Designing a minibinder for a bacterial PqqD family protein

Our target is a bacterial protein of the PqqD family, or possibly one domain of it. The site runs across its beta strands and onto the neighbouring helices, offering backbone edges for hydrogen bonding and a mixture of nonpolar and charged side chains.

Here is the target: MKLRWPLRRRTQGSYVRSSDVSVARHGDRVVLMDLAGEQFYSLDQVAGRIWDLLAEPATPAALAERIAEEFDAPVETIRGDVAECLAGLERDGLVRAR

And here is our 91-residue starting binder: MIEIYNLNEFKKKHPEIVEEAADIMLDLLDKYEDEDEIIEKFFKKFLKNIDKSLPEEVIEILFIMAIAIGIYRKFGKPTEIDFDIDFSDLN

Co-folded model of the target and the binder:
Amino acid sequence: MKLRWPLRRRTQGSYVRSSDVSVARHGDRVVLMDLAGEQFYSLDQVAGRIWDLLAEPATPAALAERIAEEFDAPVETIRGDVAECLAGLERDGLVRAR
Amino acid sequence: MIEIYNLNEFKKKHPEIVEEAADIMLDLLDKYEDEDEIIEKFFKKFLKNIDKSLPEEVIEILFIMAIAIGIYRKFGKPTEIDFDIDFSDLN
């Protein structure tokens, strides 16, 4: 009899933007504003594009594929960057897993 | 990739800028309706009072903060603010 390994809960498939985040745009700069938490987050070009793609729910894998295509970069390199960006955004309450 | 600018930390470092700039922005929002005119007038007043030895990135963030706070005080929480102003014209 094979022991089924206890399923590790998948923590999330898709990410979505938090509803309390305001955005300021000036030139190429994207600034997320959590006015309730009194914090401002300046995003670089890649992080800003990740935020824009999250106008619709998206998985880290889908984000990585789109970012790699748009920046003409290896998806393997981009996967780590996307995961790190999403982890930071989630830690600060700007996105959430659903 | 993401730089975090905490409003309370900026208030500690730049206490007069945040409140004075927000009041100026609110006054301009009361007097004018054209968004581009409001932002240009605010920019001129803002730079008159800002410590220009600060890094340009910090000056830009303070500018955005003041606009956002002023708009929030008059209209409530904004969804998105979009403007284009040339910081290089001030020096």
């Amino acid at each position: 009899m094979k022991l089924r390994w206890p399923l590790r809960r998948r923590t999330q498939g898709s990410y979505v933007r938090s509803s309390d985040v305001s955005v300021a745009r000036h030139g190429d700069r994207v600034v997320l504003m959590d006015l309730a938490g009194e914090q401002f987050y300046s995003l670089d070009q890649v992080a800003g594009r990740i935020w824009d793609l999250l106008a619709e729910p998206a998985t880290p894998a889908a984000l990585a594929e789109r970012i790699a295509e748009e920046f003409d970069a290896p998806v393997e390199t981009i996967r780590g960057d996307v995961a790190e960006c999403l982890a930071g955004l989630e830690r600060d309450g700007l996105v959430r897993a659903r | 990739m993401i730089e975090i600018y905490n409003l309370n930390e900026f208030k500690k470092k730049h206490p007069e800028i945040v409140e004075e700039a927000a009041d100026i922005m609110l006054d301009l929002l009361d007097k004018y309706e054209d968004e581009d005119e409001i932002i240009e007038k605010f920019f001129k007043k803002f730079l008159k009072n800002i410590d220009k030895s600060l890094p340009e990135e910090v000056i830009e963030i303070l500018f955005i903060m003041a606009i956002a706070i002023g708009i929030y005080r008059k209209f409530g929480k904004p969804t998105e603010i979009d403007f284009d102003i040339d910081f290089s014209d001030l020096n």

At the outset, the binder's first strand pairs with the target around Phe40 and Ser42, and its second strand pairs with target Val23 and Arg25. Its fourth helix lies over target Met33 and Phe40. All the structures and binding effects we discuss are computed rather than measured, and they may be mistaken. Each round makes one mutation in the best binder so far, which we call the reference, and compares the two.

Round 1. We begin with Ile71Ala, in the fourth helix, and the ranking is essentially unchanged. Neither side chain has a lasting contact with the target. Elsewhere a few contacts form and others break, with no net benefit, so the starting design remains our reference.

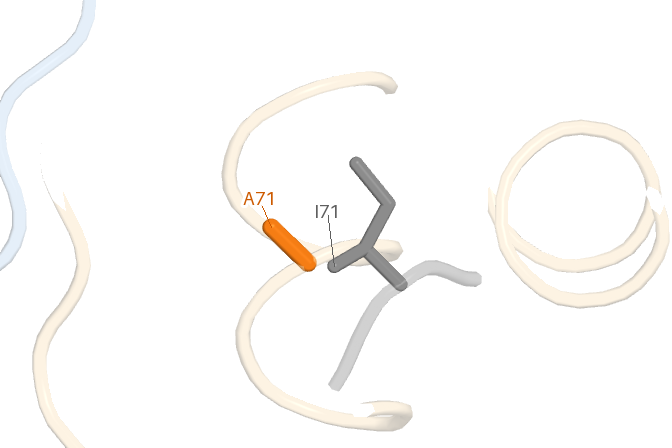
Ile71Ala, with the old side chain gray and the new one orange; target residues, blue in these close-ups, are too distant to appear here. These views use one predicted model apiece and draw its polar contacts as dashes; the discussion ignores those that don't recur across predictions.

Round 2. Glu80Lys, in the second strand, gives a poorer predicted binder. The glutamate rests against target Val23 and forms a salt bridge with target Arg25. Lysine does neither, and binder Thr79 loses its backbone hydrogen bond to Val23. Putting a positive charge near the arginine probably unsettles the strand, and we keep glutamate.

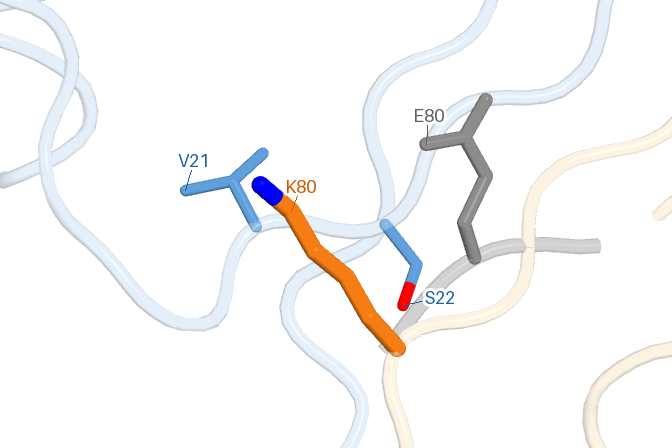
Glu80Lys near target Val21 and Ser22, with the old binder laid onto the new pose.

Round 3. Ala68Leu, in the fourth helix, has a large positive predicted effect. Alanine reaches only target Met33, whereas leucine also reaches Ser22, Ala24 and Phe40, apparently filling a mostly nonpolar gap. The pose shifts too: binder Met1 and Glu3 lose their original backbone bonds, and binder Ile2 trades target Leu89 for Val46, Ala47 and Ile50. This becomes our reference.

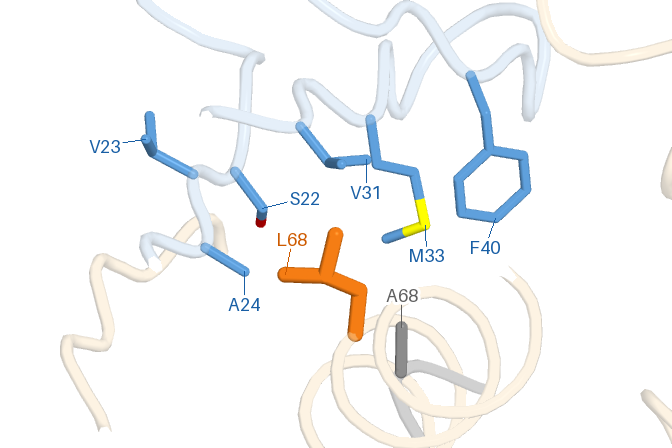
Ala68Leu among target Ser22, Val23, Ala24, Val31, Met33 and Phe40.

Round 4. With Ile81Met, in the second strand, predicted affinity is lower. Both residues make backbone bonds to target Val23 and Arg25 and touch Ala24, so the contacts do not explain the drop. Perhaps isoleucine, branched at its beta carbon, supports the strand better than flexible methionine. We keep isoleucine.

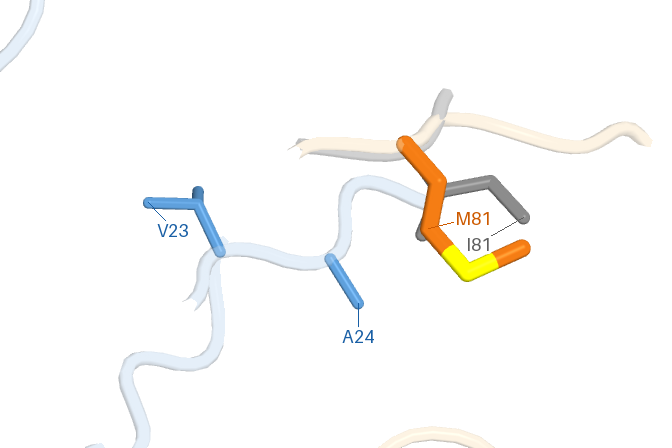
Ile81Met beside target Val23 and Ala24.

Round 5. Next door, Asp82His ranks about level with the reference. Either side chain lies against target Arg25, which suggests that a negative charge is dispensable at this position, even beside an arginine. The reference stands.

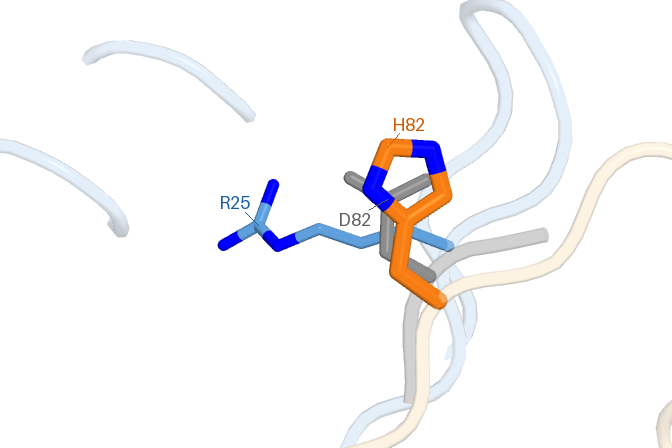
Asp82His next to target Arg25.

Round 6. Back in the fourth helix, Leu68Ile ranks worse. Isoleucine retains target Ala24, Met33 and Phe40, but exchanges Ser22 for Val31. The two side chains are equal in size, so shape is the likely issue: branching nearer the backbone may fit this gap less well, and generally suits a helix less. Leucine stays.

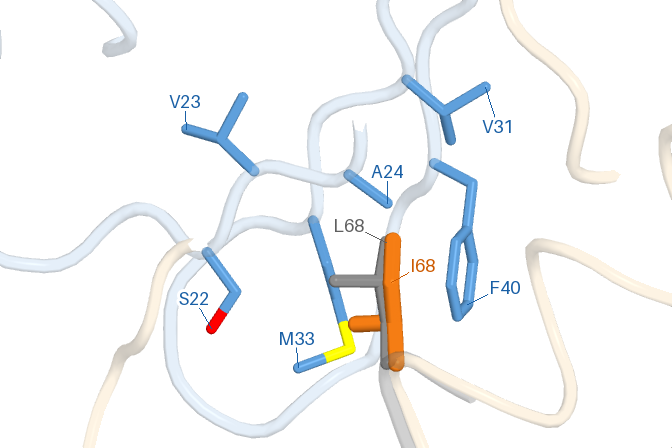
Leu68Ile surrounded by target Ser22, Ala24, Val31, Met33 and Phe40.

Round 7. Phe83Gln, in the loop after the second strand, is a far poorer predicted binder. The backbone bond to target Arg25 and the contact with His26 both survive, but the binder's N-terminus rearranges, with Ile2 leaving target Val46, Ala47 and Ile50. Local contacts give no clear explanation, though a polar amide may support this loop less well than a hydrophobic group. We discard it.

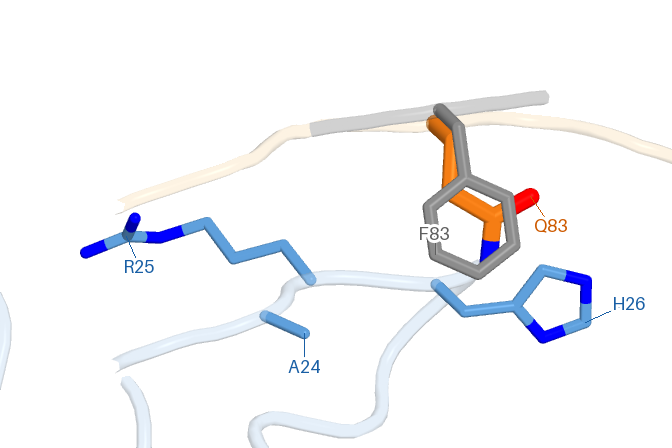
Phe83Gln alongside target Ala24, Arg25 and His26.

Round 8. For Tyr72Leu, in the fourth helix, the predicted effect is neutral. Tyrosine touches target Met33 and Leu35, while leucine touches only Met33. The Leu35 contact seems to matter little, but with nothing gained we retain tyrosine.

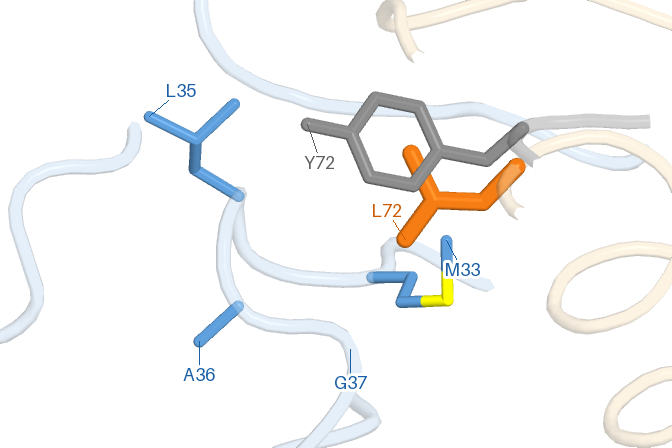
Tyr72Leu with target Met33, Leu35, Ala36 and Gly37.

Round 9. Asp84Trp, in the C-terminal loop, leaves predicted affinity about where it is. Aspartate only grazes target His26, whereas the indole settles against both His26 and Gly27. Meanwhile binder Glu80 loses a salt bridge to target Arg17, which may offset the added surface. We do not carry it forward.

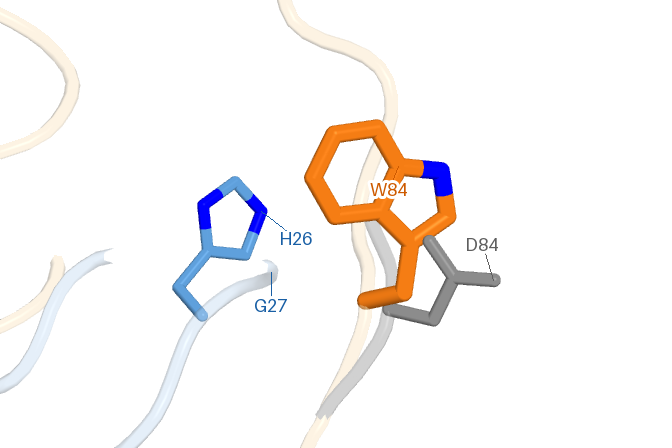
Asp84Trp beside target His26 and Gly27.

Round 10. Ile81Lys, in the second strand, ranks far worse. Isoleucine sits against target Ala24 while its backbone pairs with Val23 and Arg25. With lysine, the binder cannot be placed reliably, so we have no new contacts to interpret. A plausible cause is the cost of burying a charge against a nonpolar surface. Isoleucine remains.

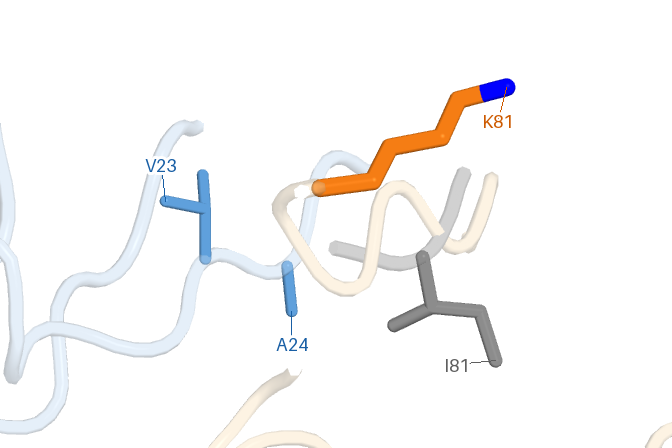
Ile81Lys near target Val23 and Ala24, with the variant laid onto the earlier design's pose.

Round 11. Near the N-terminus, Glu3Lys makes no appreciable difference to the ranking. Both residues hydrogen-bond to target Asp44 through the backbone, which may be why reversing the charge matters so little. Binder Ile4 loses touch with target Cys85, and the reference is unchanged.

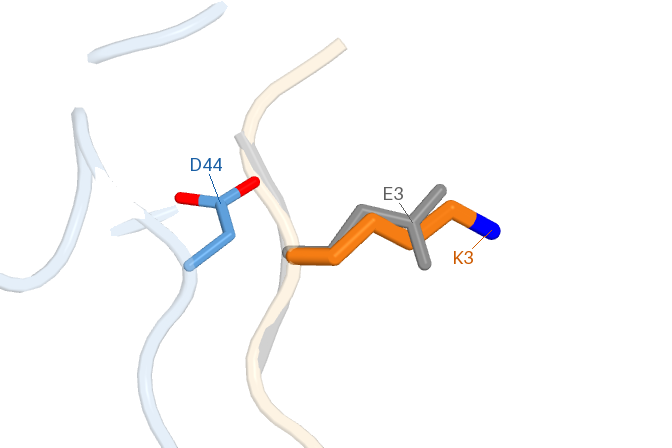
Glu3Lys next to target Asp44.

Round 12. Ile4Met, in the first strand, is about as good a predicted binder as the reference. Methionine keeps target Tyr41, Leu43, Gly88 and Leu89 and gives up Cys85. This patch appears to accept either hydrophobic shape, and we stay with isoleucine.

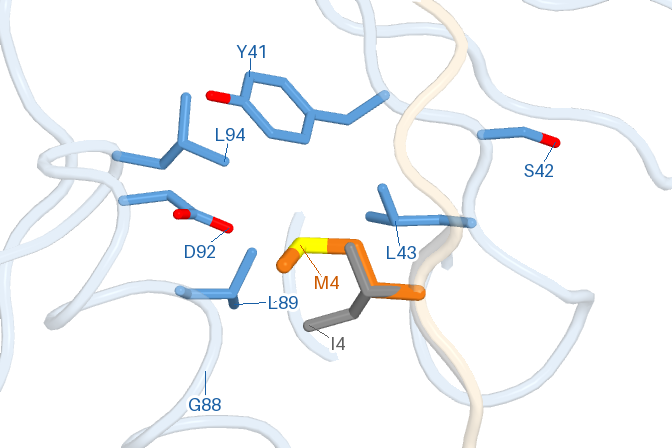
Ile4Met among target residues including Tyr41, Leu43, Gly88 and Leu89.

Round 13. With Glu3Leu, in the N-terminal loop, predicted affinity hardly moves. Leucine preserves the backbone pairing with target Asp44 and adds side-chain contact with target Asp44, Asp81 and Cys85. However, binder Ile2 lets go of target Val46, Ala47 and Ile50. Gain and loss may cancel, and we leave the mutation behind.

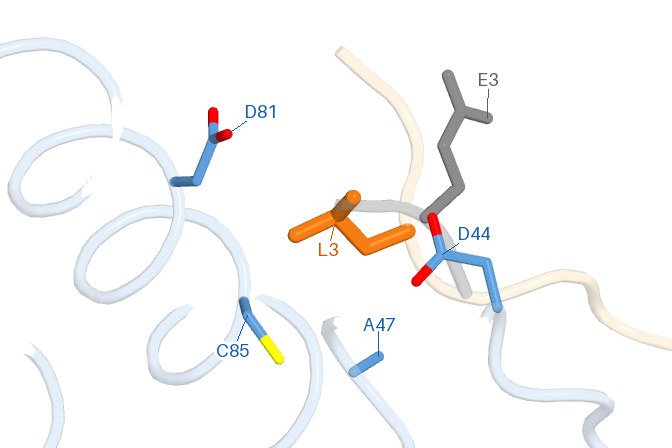
Glu3Leu with target Asp44, Ala47, Asp81 and Cys85.

Round 14. At the same position, Glu3Met is a better predicted binder. Methionine keeps glutamate's backbone pairing and, like leucine, meets target Asp44, Asp81 and Cys85, while binder Ile2 loses the same partners. But methionine also reaches target Val46 and Ala47 itself. Its longer, unbranched chain probably recovers some of what Ile2 gives up. Met3 joins Leu68 in the new reference.

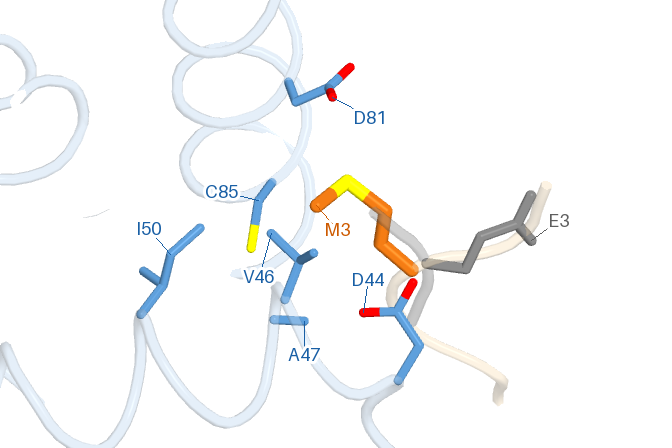
Glu3Met with target Asp44, Val46, Ala47, Ile50, Asp81 and Cys85.

Round 15. Ile81Val, in the second strand, ranks about the same. Valine preserves the backbone bonds to target Val23 and Arg25 and the contact with Ala24. Set beside methionine and lysine, it suggests that this position prefers a nonpolar, beta-branched residue. The reference keeps isoleucine.

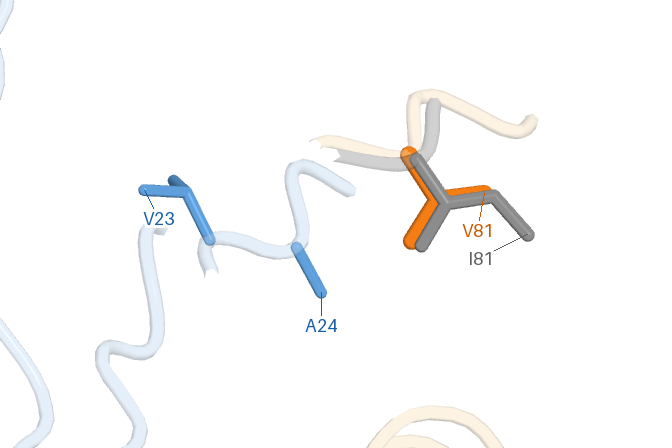
Ile81Val beside target Val23 and Ala24.

Round 16. In the C-terminal loop, Ile85Val has no clear predicted effect. The backbone hydrogen bond to target His26 persists, and valine also leans against that histidine. The extra contact brings no evident advantage, so we do not adopt it.

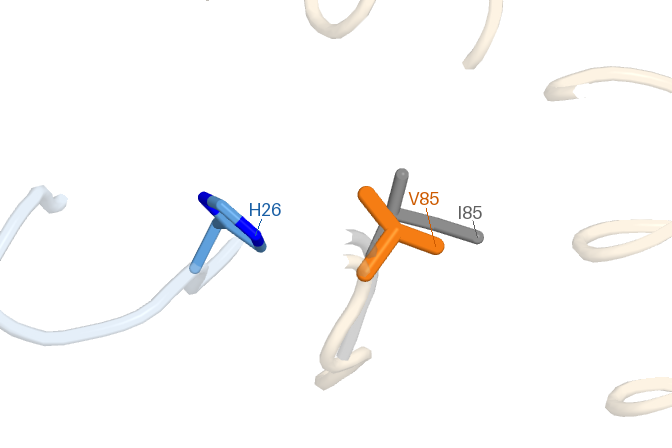
Ile85Val next to target His26.

Round 17. Met65Trp, in the fourth helix, gives much lower predicted affinity. Both side chains touch target Phe40, but binder Met3 now loses target Val46, Asp81 and Cys85. The bulky ring may nudge the binder out of position and so loosen the N-terminal contacts. We keep methionine.

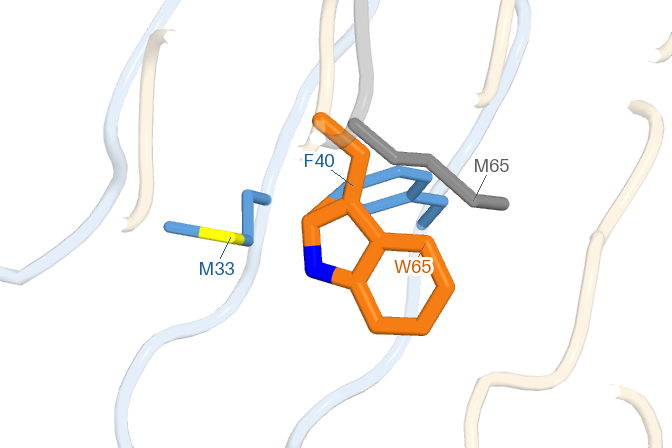
Met65Trp near target Met33 and Phe40.

Round 18. Phe83Leu, just past the second strand, ranks on a par with the reference. The backbone bond to target Arg25 and the contact with His26 remain, while binder Asp82 goes from touching Arg25 to forming a salt bridge with it. Recalling glutamine, we can infer that hydrophobic character matters here more than an aromatic ring. Phenylalanine stays.

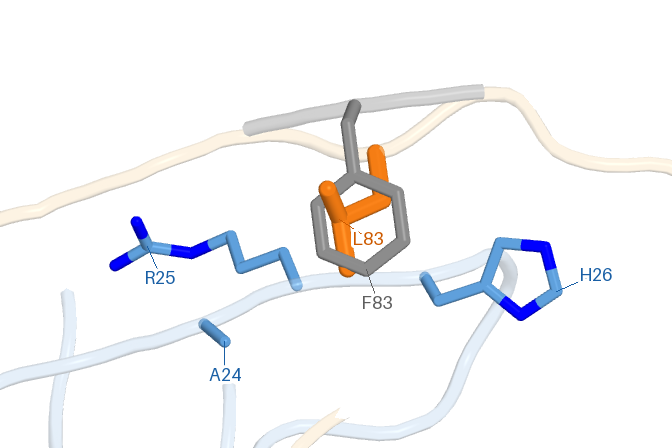
Phe83Leu alongside target Ala24, Arg25 and His26.

The best design overall is therefore the one from round 14, carrying Glu3Met and Ala68Leu. It ranks far better than the start, and its interface is predicted with confidence.

Here is its sequence: MIMIYNLNEFKKKHPEIVEEAADIMLDLLDKYEDEDEIIEKFFKKFLKNIDKSLPEEVIEILFIMAILIGIYRKFGKPTEIDFDIDFSDLN

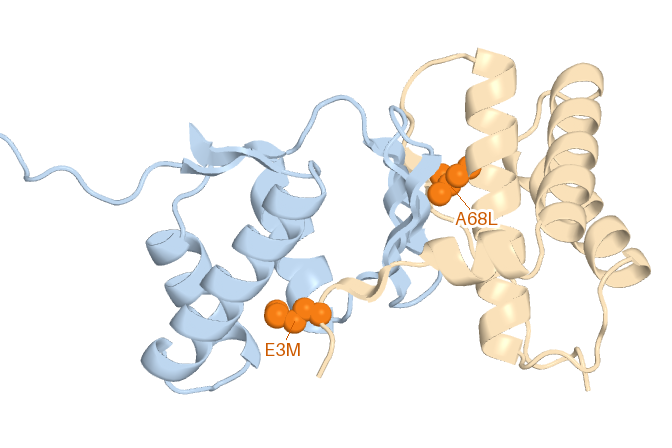
The whole final complex, with the target pale blue, the binder pale orange and the changed side chains, Met3 and Leu68, as orange spheres.

So what does this target want from a binder? The predictions favor backbone pairing along two edges, with a closely fitted nonpolar surface between them. On one edge, binder Met3, Tyr5 and Leu7 pair with target Asp44, Ser42 and Phe40. There, position 3 does best with a long, flexible hydrophobic side chain that reaches the target's helices, and position 4 accepts isoleucine or methionine. In the middle, binder position 68 favors leucine over alanine or isoleucine against target Ala24, Met33 and Phe40.

On the other edge, binder Thr79, Ile81 and Phe83 pair with target Val23 and Arg25. The predictions favor glutamate at binder position 80, facing that arginine, along with isoleucine or valine at 81 and a sizeable hydrophobic residue at 83.

They argue against lysine at binder positions 80 and 81, methionine at 81, a polar amide at 83 and the bulk of tryptophan at 65. Binder positions 71, 72, 82, 84 and 85 tolerate the mutations tried without profiting from them. Extra contact alone is not enough: predicted affinity rises where a nonpolar side chain appears to match the shape of the space the target offers.